Tuning a minibinder against an Alcaligenes XRE family regulator

The target is an XRE family transcriptional regulator from Alcaligenes, possibly just one domain of that protein.

Target sequence: MVEPLSELLRVRITPSQKQNFSEAAALAGITPSEYARRLLTSSDSIQTELEALRYAIELLTEDKRTVLETLLLLREIVPLEKAKKAHQRMSTLGYQPVHLEE

The site is mostly helical, a long run of hydrophobic side chains interspersed with charged ones. A 93-residue minibinder meets it with its second and third helices.

Starting binder: SFEDEALEAVKELKEALRRLKAALKAGDPELFVEEYVNFVNKNEEFLSALRNFANSASTRIEADLIRSFIKQAISIKKEVDELVSEVIKRHSN

Computed backbone of the complex, before any changes:
Amino acid sequence: MVEPLSELLRVRITPSQKQNFSEAAALAGITPSEYARRLLTSSDSIQTELEALRYAIELLTEDKRTVLETLLLLREIVPLEKAKKAHQRMSTLGYQPVHLEE
Amino acid sequence: SFEDEALEAVKELKEALRRLKAALKAGDPELFVEEYVNFVNKNEEFLSALRNFANSASTRIEADLIRSFIKQAISIKKEVDELVSEVIKRHSN
Repeated sequence: MVEPLSELLRVRITPSQKQNFSEAAALAGITPSEYARRLLTSSDSIQTELEALRYAIELLTEDKRTVLETLLLLREIVPLEKAKKAHQRMSTLGYQPVHLEE
Repeated sequence: SFEDEALEAVKELKEALRRLKAALKAGDPELFVEEYVNFVNKNEEFLSALRNFANSASTRIEADLIRSFIKQAISIKKEVDELVSEVIKRHSN
């Protein structure tokens, strides 16, 4: 059973504090009230931050398409026979080899 | 510890970046391609180590350390993208 949001806490804050809350809430895709409720629970605040950091780590993972595209762009300066060594290492890393027949 | 593993992995990633810079300076595009593949491998190892650290973390201090590692990863990726662009520019008509 979900406890109702029946209580109100009123706090005076500076205009810049209000702006920062609004911007942070918008970035997180939630209302300023919901953002404030998350901050009032320090355990939830740390868990929310760690979840965001874990997501950021996943976004840093290099897309296999991007790596292959980079190797295609580099192929204009590397003869096909000499590119085979790089393709073997890419296969070891789990990427699909790129055909350099052009 | 996972923190120590991430620290060691970032050192290896920085060495891979240094080797990419050396290949560009030497004007050796074949070496640059080999070092780029090595960089991709080291970056995956670092992100795996960083993921393990982030999954075990529970404190503000640990979160601050993870954020610092993420900033380093972003900076290193930006440098590598610039090096790739420069190699292509120097060796294109």

All structures and changes in binding described here are predictions, not measurements. Every swap is made in the binder, and each mutant is compared with the baseline, the best design so far.

What happens when Arg60→Gln removes a positive charge from helix 3?

Result: Predicted affinity holds steady, and the baseline stays. Arg60 rests against the target's Ile46 and forms a salt bridge with its Glu49. Glutamine keeps the packing and hydrogen-bonds to Glu49 instead, so a long, neutral donor seems an adequate substitute.

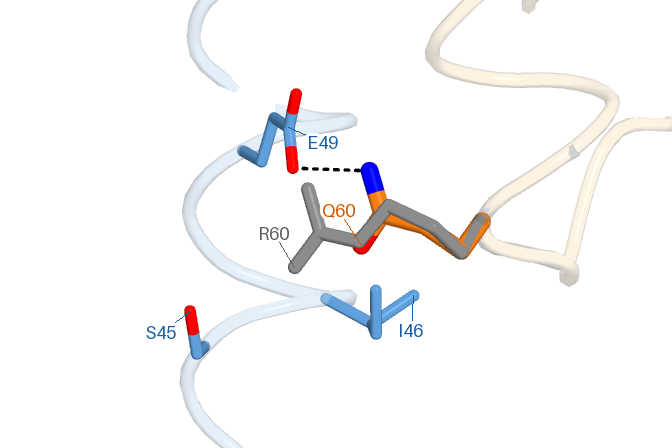
Arg60→Gln, with the old side chain in gray, the new one in orange and the target's Ser45, Ile46 and Glu49 in blue. Throughout, dashed lines are the polar contacts of just the one model drawn; the text counts only contacts that most of the models share.

How does Asn43→Arg, in helix 2, compare?

Result: The mutant ties with the baseline in silico and is not kept. Asn43 has no consistent partner, while the longer arginine reaches the backbone of the target's Leu60. That hydrogen bond brings no evident gain.

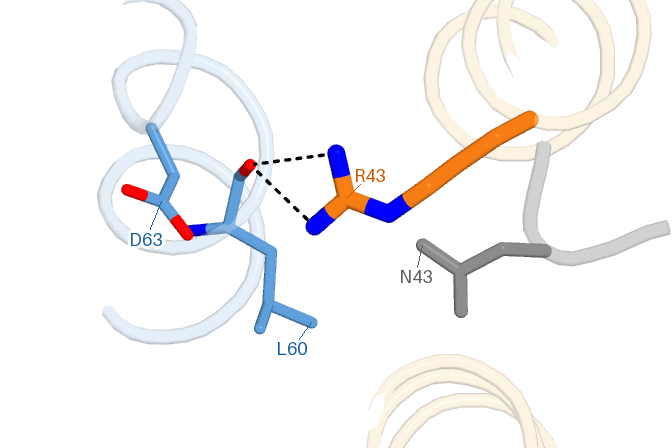
Asn43→Arg beside the target's Leu60 and Asp63.

What comes of pairing Tyr36→Leu in helix 2 with Arg60→Ala in helix 3?

Result: Predicted affinity falls, and both swaps are dropped. Tyr36 lies against the target's Thr70 and Leu71, but leucine finds no lasting contact. Ala60 still meets the target's Ile46, with nothing to offer Glu49. The binder shifts, and its Val40 and Val84 lose the target's Val67 and Thr70, respectively. Either shortened side chain could be responsible.

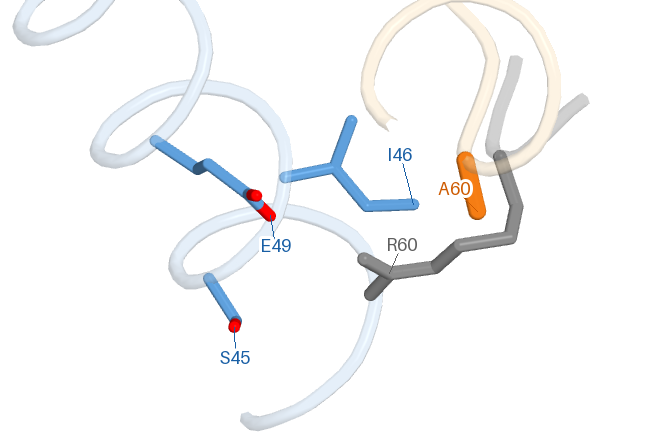
Arg60→Ala near the target's Ser45, Ile46 and Glu49.

What do Glu30→Asp in helix 2 and Ser58→Leu in the following loop do together?

Result: There is no real change in predicted affinity, so the baseline stands. Aspartate preserves the salt bridge to the target's Lys82 but gives up glutamate's packing against Val78 and Lys82. Ser58 only grazes the target's Ile46 and Leu50, and leucine merely adds a glancing touch on Gln47.

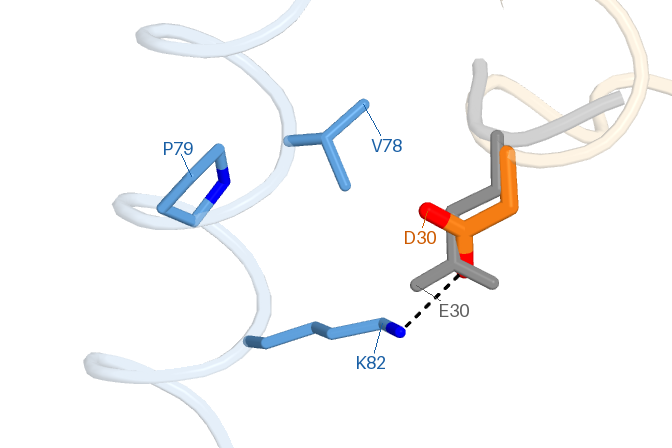
Glu30→Asp with the target's Val78, Pro79 and Lys82.

Does Ile88→Val, near the end of helix 3, make a difference?

Result: This mutant outperforms the baseline in silico and replaces it. Both side chains pack against the target's Leu73, so the local contact does not explain the gain. Elsewhere, the binder's Lys77 gains a salt bridge with the target's Asp63, and its Val87 meets the target's Ile77. The smaller residue may let the helix settle differently.

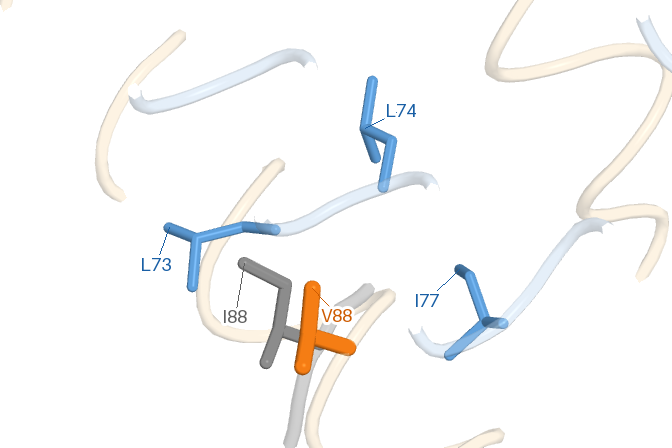
Ile88→Val facing the target's Leu73, Leu74 and Ile77.

What about Arg51→Lys, which exchanges one positive residue for another in helix 2?

Result: Predicted affinity is about the same, and arginine stays. Lysine maintains the salt bridge to the target's Glu58 and also lies against that side chain. Either cation appears to serve.

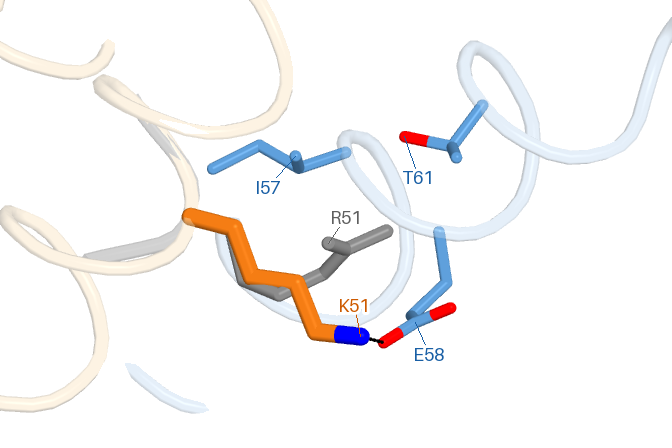
Arg51→Lys with the target's Ile57, Glu58 and Thr61.

How does helix 3 respond to Ala73→Met together with Val84→Asn?

Result: The mutant underperforms by a wide margin in silico and is discarded. Methionine packs against the target's Leu60, which alanine hardly reaches. Asn84 trades valine's packing on the target's Thr70 for a hydrogen bond. The binder's Tyr36 moves from the target's Leu74 to Val67, while its Glu30 and Val33 lose the target's Val78. Putting an amide in a largely nonpolar seam may be costly, though the swaps are not tested separately.

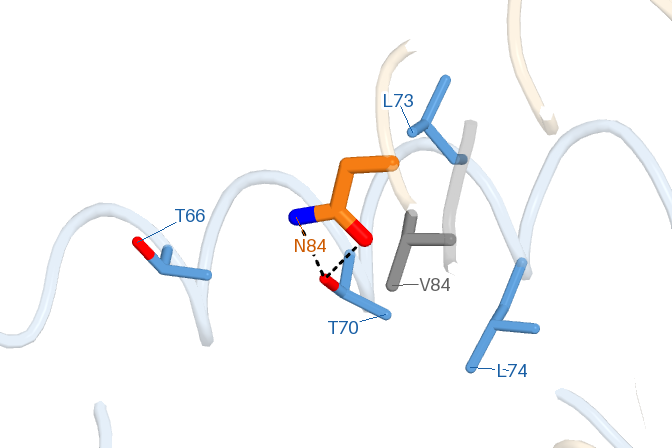
Val84→Asn among the target's Thr66, Thr70, Leu73 and Leu74.

What follows from Ala57→Gly in the loop plus Arg60→Asn?

Result: Predicted affinity falls sharply, and neither swap is kept. In the baseline, the backbone of Ala57 hydrogen-bonds to the target's Arg54, and Arg60 engages its Ile46 and Glu49. The mutant cannot be placed reliably, so its contacts are unknown. Glycine might loosen the loop, and asparagine might be too short to do what glutamine does.

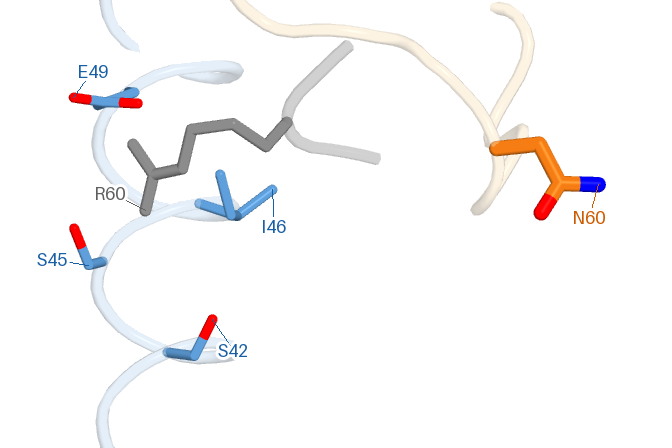
Arg60→Asn, with the mutant laid onto the earlier design's pose, near the target's Ser45, Ile46 and Glu49.

Where does Leu47→Ile in helix 2, combined with Arg60→Met, lead?

Result: It underperforms in silico, leaving the baseline in place. Leu47 contacts the target's Leu60 and Thr61, whereas isoleucine keeps only Leu60. Methionine retains the target's Ile46 but cannot pair with Glu49. As the pose shifts, the binder's Ala73 gains the target's Leu60, but its Val33 and Val37 lose the target's Val78, Ala86 and Arg89. Losing a polar partner for Glu49 may contribute, as may isoleucine's different branching.

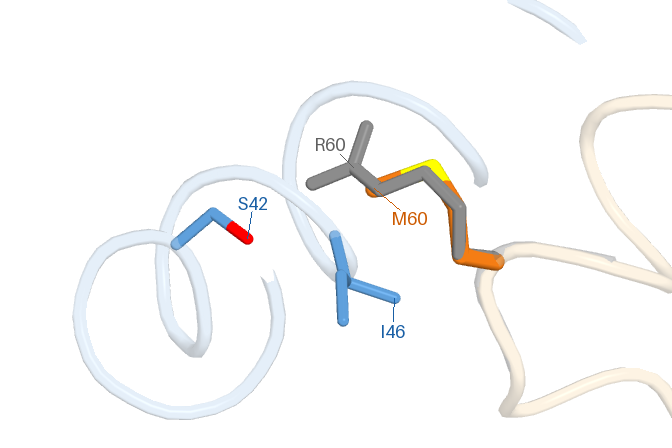
Arg60→Met, with the old binder laid onto the new pose, near the target's Ser42 and Ile46.

What is the effect of Asn41→Glu, a new negative charge on helix 2?

Result: Predicted affinity rises, and the mutant becomes the baseline. Glutamate keeps asparagine's packing against the target's Leu93 and adds a salt bridge to its Arg89. The binder's Glu34 also pairs with the target's Lys82, and its Glu30 meets the target's Pro79. An acid plausibly suits this positively charged stretch.

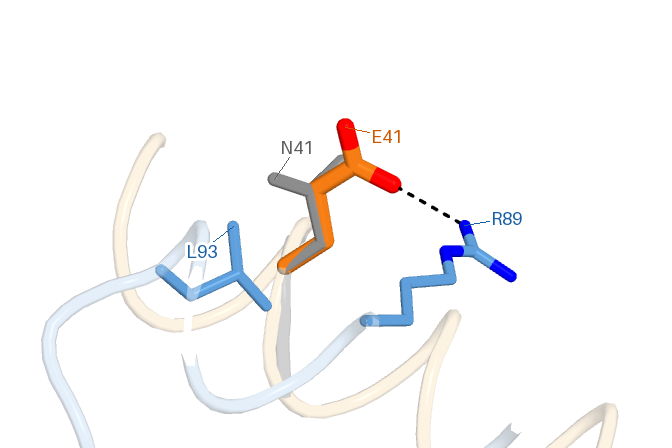
Asn41→Glu, with the old binder laid onto the new pose, beside the target's Arg89 and Leu93.

How does Leu47→Ile fare alongside Lys77→Leu in helix 3?

Result: A steep fall in predicted affinity leaves the baseline unchanged. This time Ile47 adds the target's Thr61 to the existing Leu60 contact, and the binder's Ile70 and Ala73 also pack on Leu60. Leu77, however, forfeits lysine's salt bridge to the target's Asp63 and sits against its Glu62. A greasy residue facing acids is a likely liability, but Ile47 cannot be cleared, since both mutants carrying it do worse.

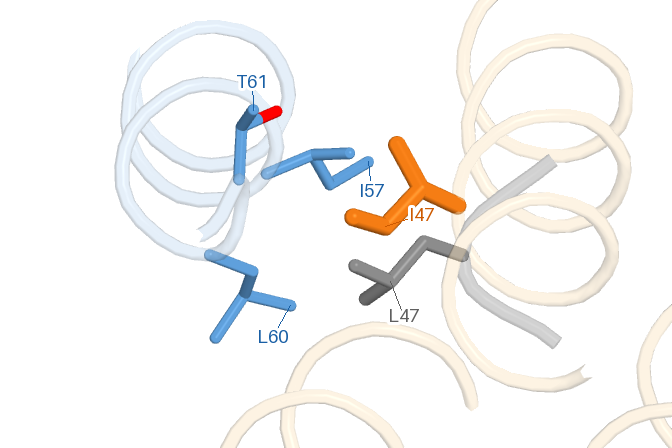
Leu47→Ile with the target's Ile57, Leu60 and Thr61.

What if helix 2 takes both Val40→Leu and Glu44→Asp?

Result: The pair underperforms the baseline in silico and is set aside. Val40 nestles among the target's Val67, Met90 and Tyr95, and leucine loses Tyr95. Aspartate preserves glutamate's hydrogen bond to that tyrosine. A poorer fit for leucine is one possible cause, and the shorter acid's geometry is another.

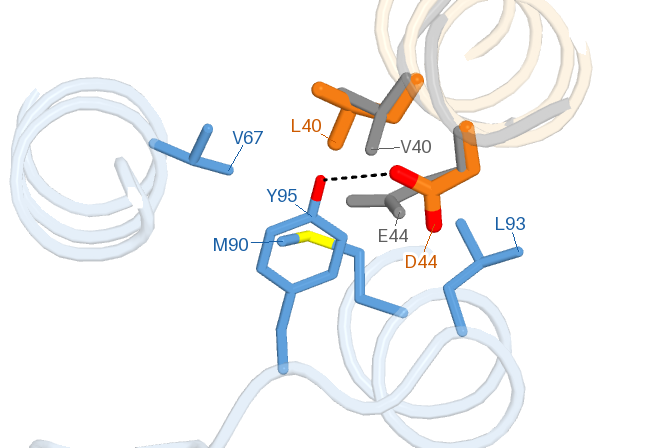
Val40→Leu and Glu44→Asp with the target's Val67, Met90, Leu93 and Tyr95.

What does an aromatic ring do in helix 3 with Ile70→Tyr?

Result: The two designs are level in silico, so isoleucine remains. It packs against the target's Leu53 and Ile57, while tyrosine uses Ala56 and Leu60. One hydrophobic patch seems to be traded for another of similar value.

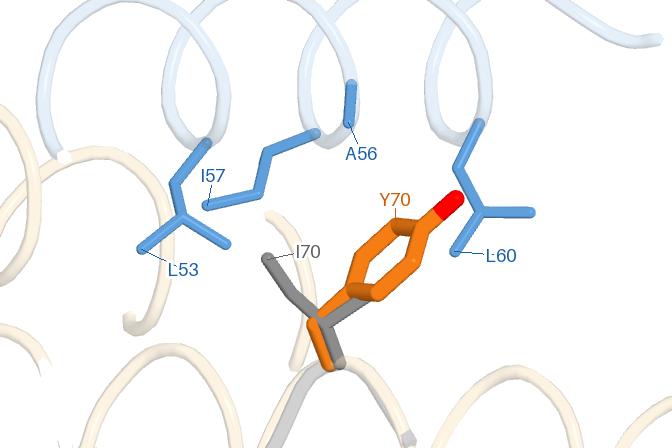
Ile70→Tyr over the target's Leu53, Ala56, Ile57 and Leu60.

How does Asn43→Arg behave when joined by Ala73→Phe?

Result: Predicted affinity rises, and both swaps enter the baseline. Where Asn43 has no stable contact, arginine hydrogen-bonds to the target's Tyr95 and to its backbone at Leu60 and Asp63, and packs against its Val67. Phenylalanine covers the target's Leu60, which alanine only brushes. The binder's Val40 gains the target's Leu93, while its Ile70 loses the target's Leu53. Arg43 alone makes no difference on an earlier baseline, and Phe73 is never tried alone, so the gain belongs to the pair in this setting.

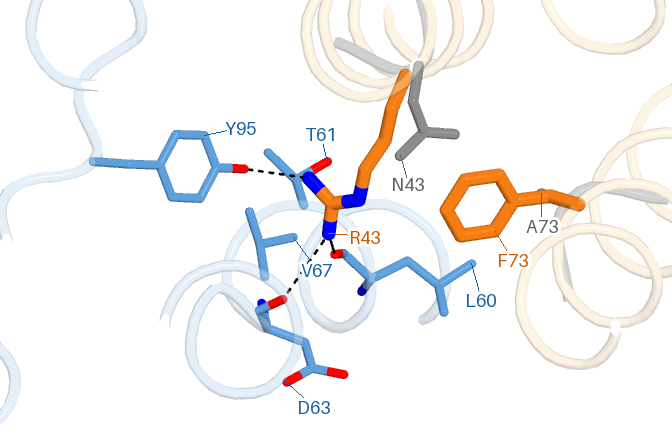
Asn43→Arg and Ala73→Phe around the target's Leu60, Asp63, Val67 and Tyr95.

What does Arg51→Lys do on this baseline?

Result: Predicted affinity again stays put, and the swap is not adopted. Both residues form the salt bridge with the target's Glu58, suggesting that charge matters more here than shape.

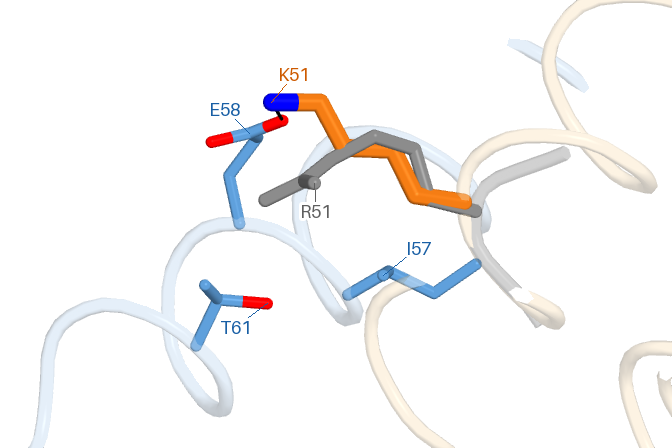
Arg51→Lys near the target's Ile57, Glu58 and Thr61.

What happens when Ala63→Arg puts a long, charged side chain on helix 3?

Result: The mutant matches the baseline in silico without replacing it. Arginine keeps alanine's contact with the target's Leu50, extends to Ile46 and forms a salt bridge with Glu49. The binder's Ile70 regains the target's Leu53, and its Asp64 is no longer close to the like-charged Glu49. But the binder's Arg60 loses its own bridge to Glu49, so the changes may cancel out.

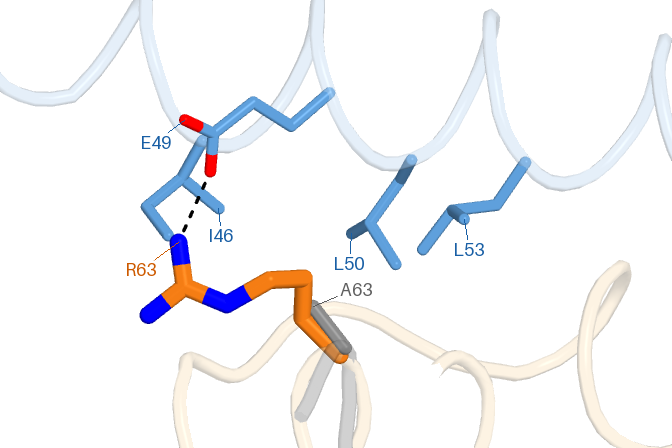
Ala63→Arg with the target's Ile46, Glu49, Leu50 and Leu53.

How does Ile66→Phe, also in helix 3, turn out?

Result: Predicted affinity falls, and isoleucine is retained. Ile66 packs against the target's Leu53, and phenylalanine spreads to Arg54 and Ile57 as well. The binder's Arg51 also gains a hydrogen bond to the target's Thr61. These added contacts do not explain the loss, though the ring may fit awkwardly.

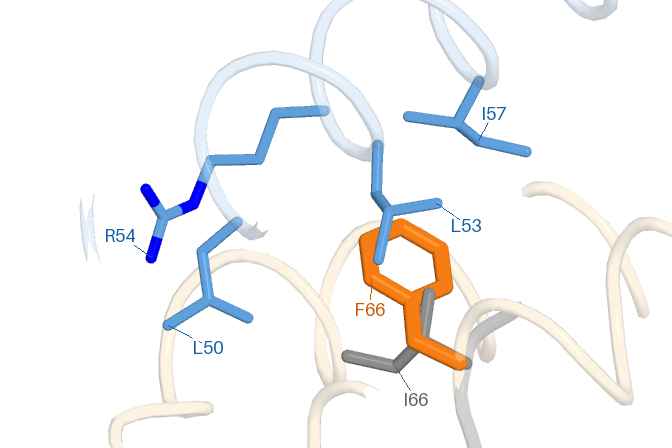
Ile66→Phe, with the old binder laid onto the new pose, facing the target's Leu50, Leu53, Arg54 and Ile57.

The best design overall carries Ile88→Val, Asn41→Glu, Asn43→Arg and Ala73→Phe. It far outperforms the starting binder in silico, and its interface is predicted with confidence. In this model Glu41 still packs against the target's Leu93, but its salt bridge to Arg89 is absent, so that pairing is uncertain.

Final sequence: SFEDEALEAVKELKEALRRLKAALKAGDPELFVEEYVNFVEKREEFLSALRNFANSASTRIEADLIRSFIKQFISIKKEVDELVSEVVKRHSN

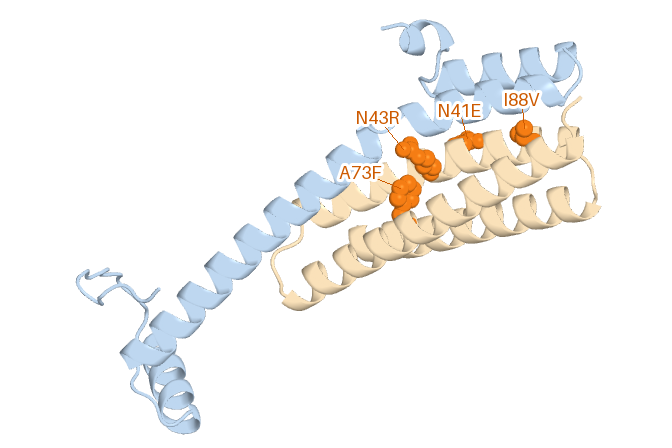
The whole final complex, with the target in pale blue, the binder in pale orange and the side chains that differ from the start as orange spheres.

The predictions favor a hydrophobic seam along both binder helices. On helix 2, Val33, Tyr36, Val37, Val40 and Leu47 cover the target's Leu60, Val67, Thr70, Leu74, Val78 and Met90. On helix 3, they favor isoleucine at 66, isoleucine or tyrosine at 70, and valine at 84 and 88. Phe73 on the target's Leu60 is favored together with Arg43, which hydrogen-bonds to the nearby target backbone.

Around that seam, the predictions favor polar residues matched to the target: acids at binder positions 30 and 34 for its Lys82, glutamate at 41 near its Arg89 and at 44 for its Tyr95, arginine or lysine at 51 for its Glu58, lysine at 77 for its Asp63, and arginine or glutamine at 60 for its Glu49.

The clearest thing to avoid is phenylalanine at binder position 66, which lowers predicted affinity by itself. Other warnings come from paired swaps and are less certain: shrinking Tyr36, enlarging Val40, isoleucine at 47, glycine at 57, a short or nonpolar residue at 60, leucine at 77 and asparagine at 84. Added contacts alone do not reliably raise predicted affinity against this target.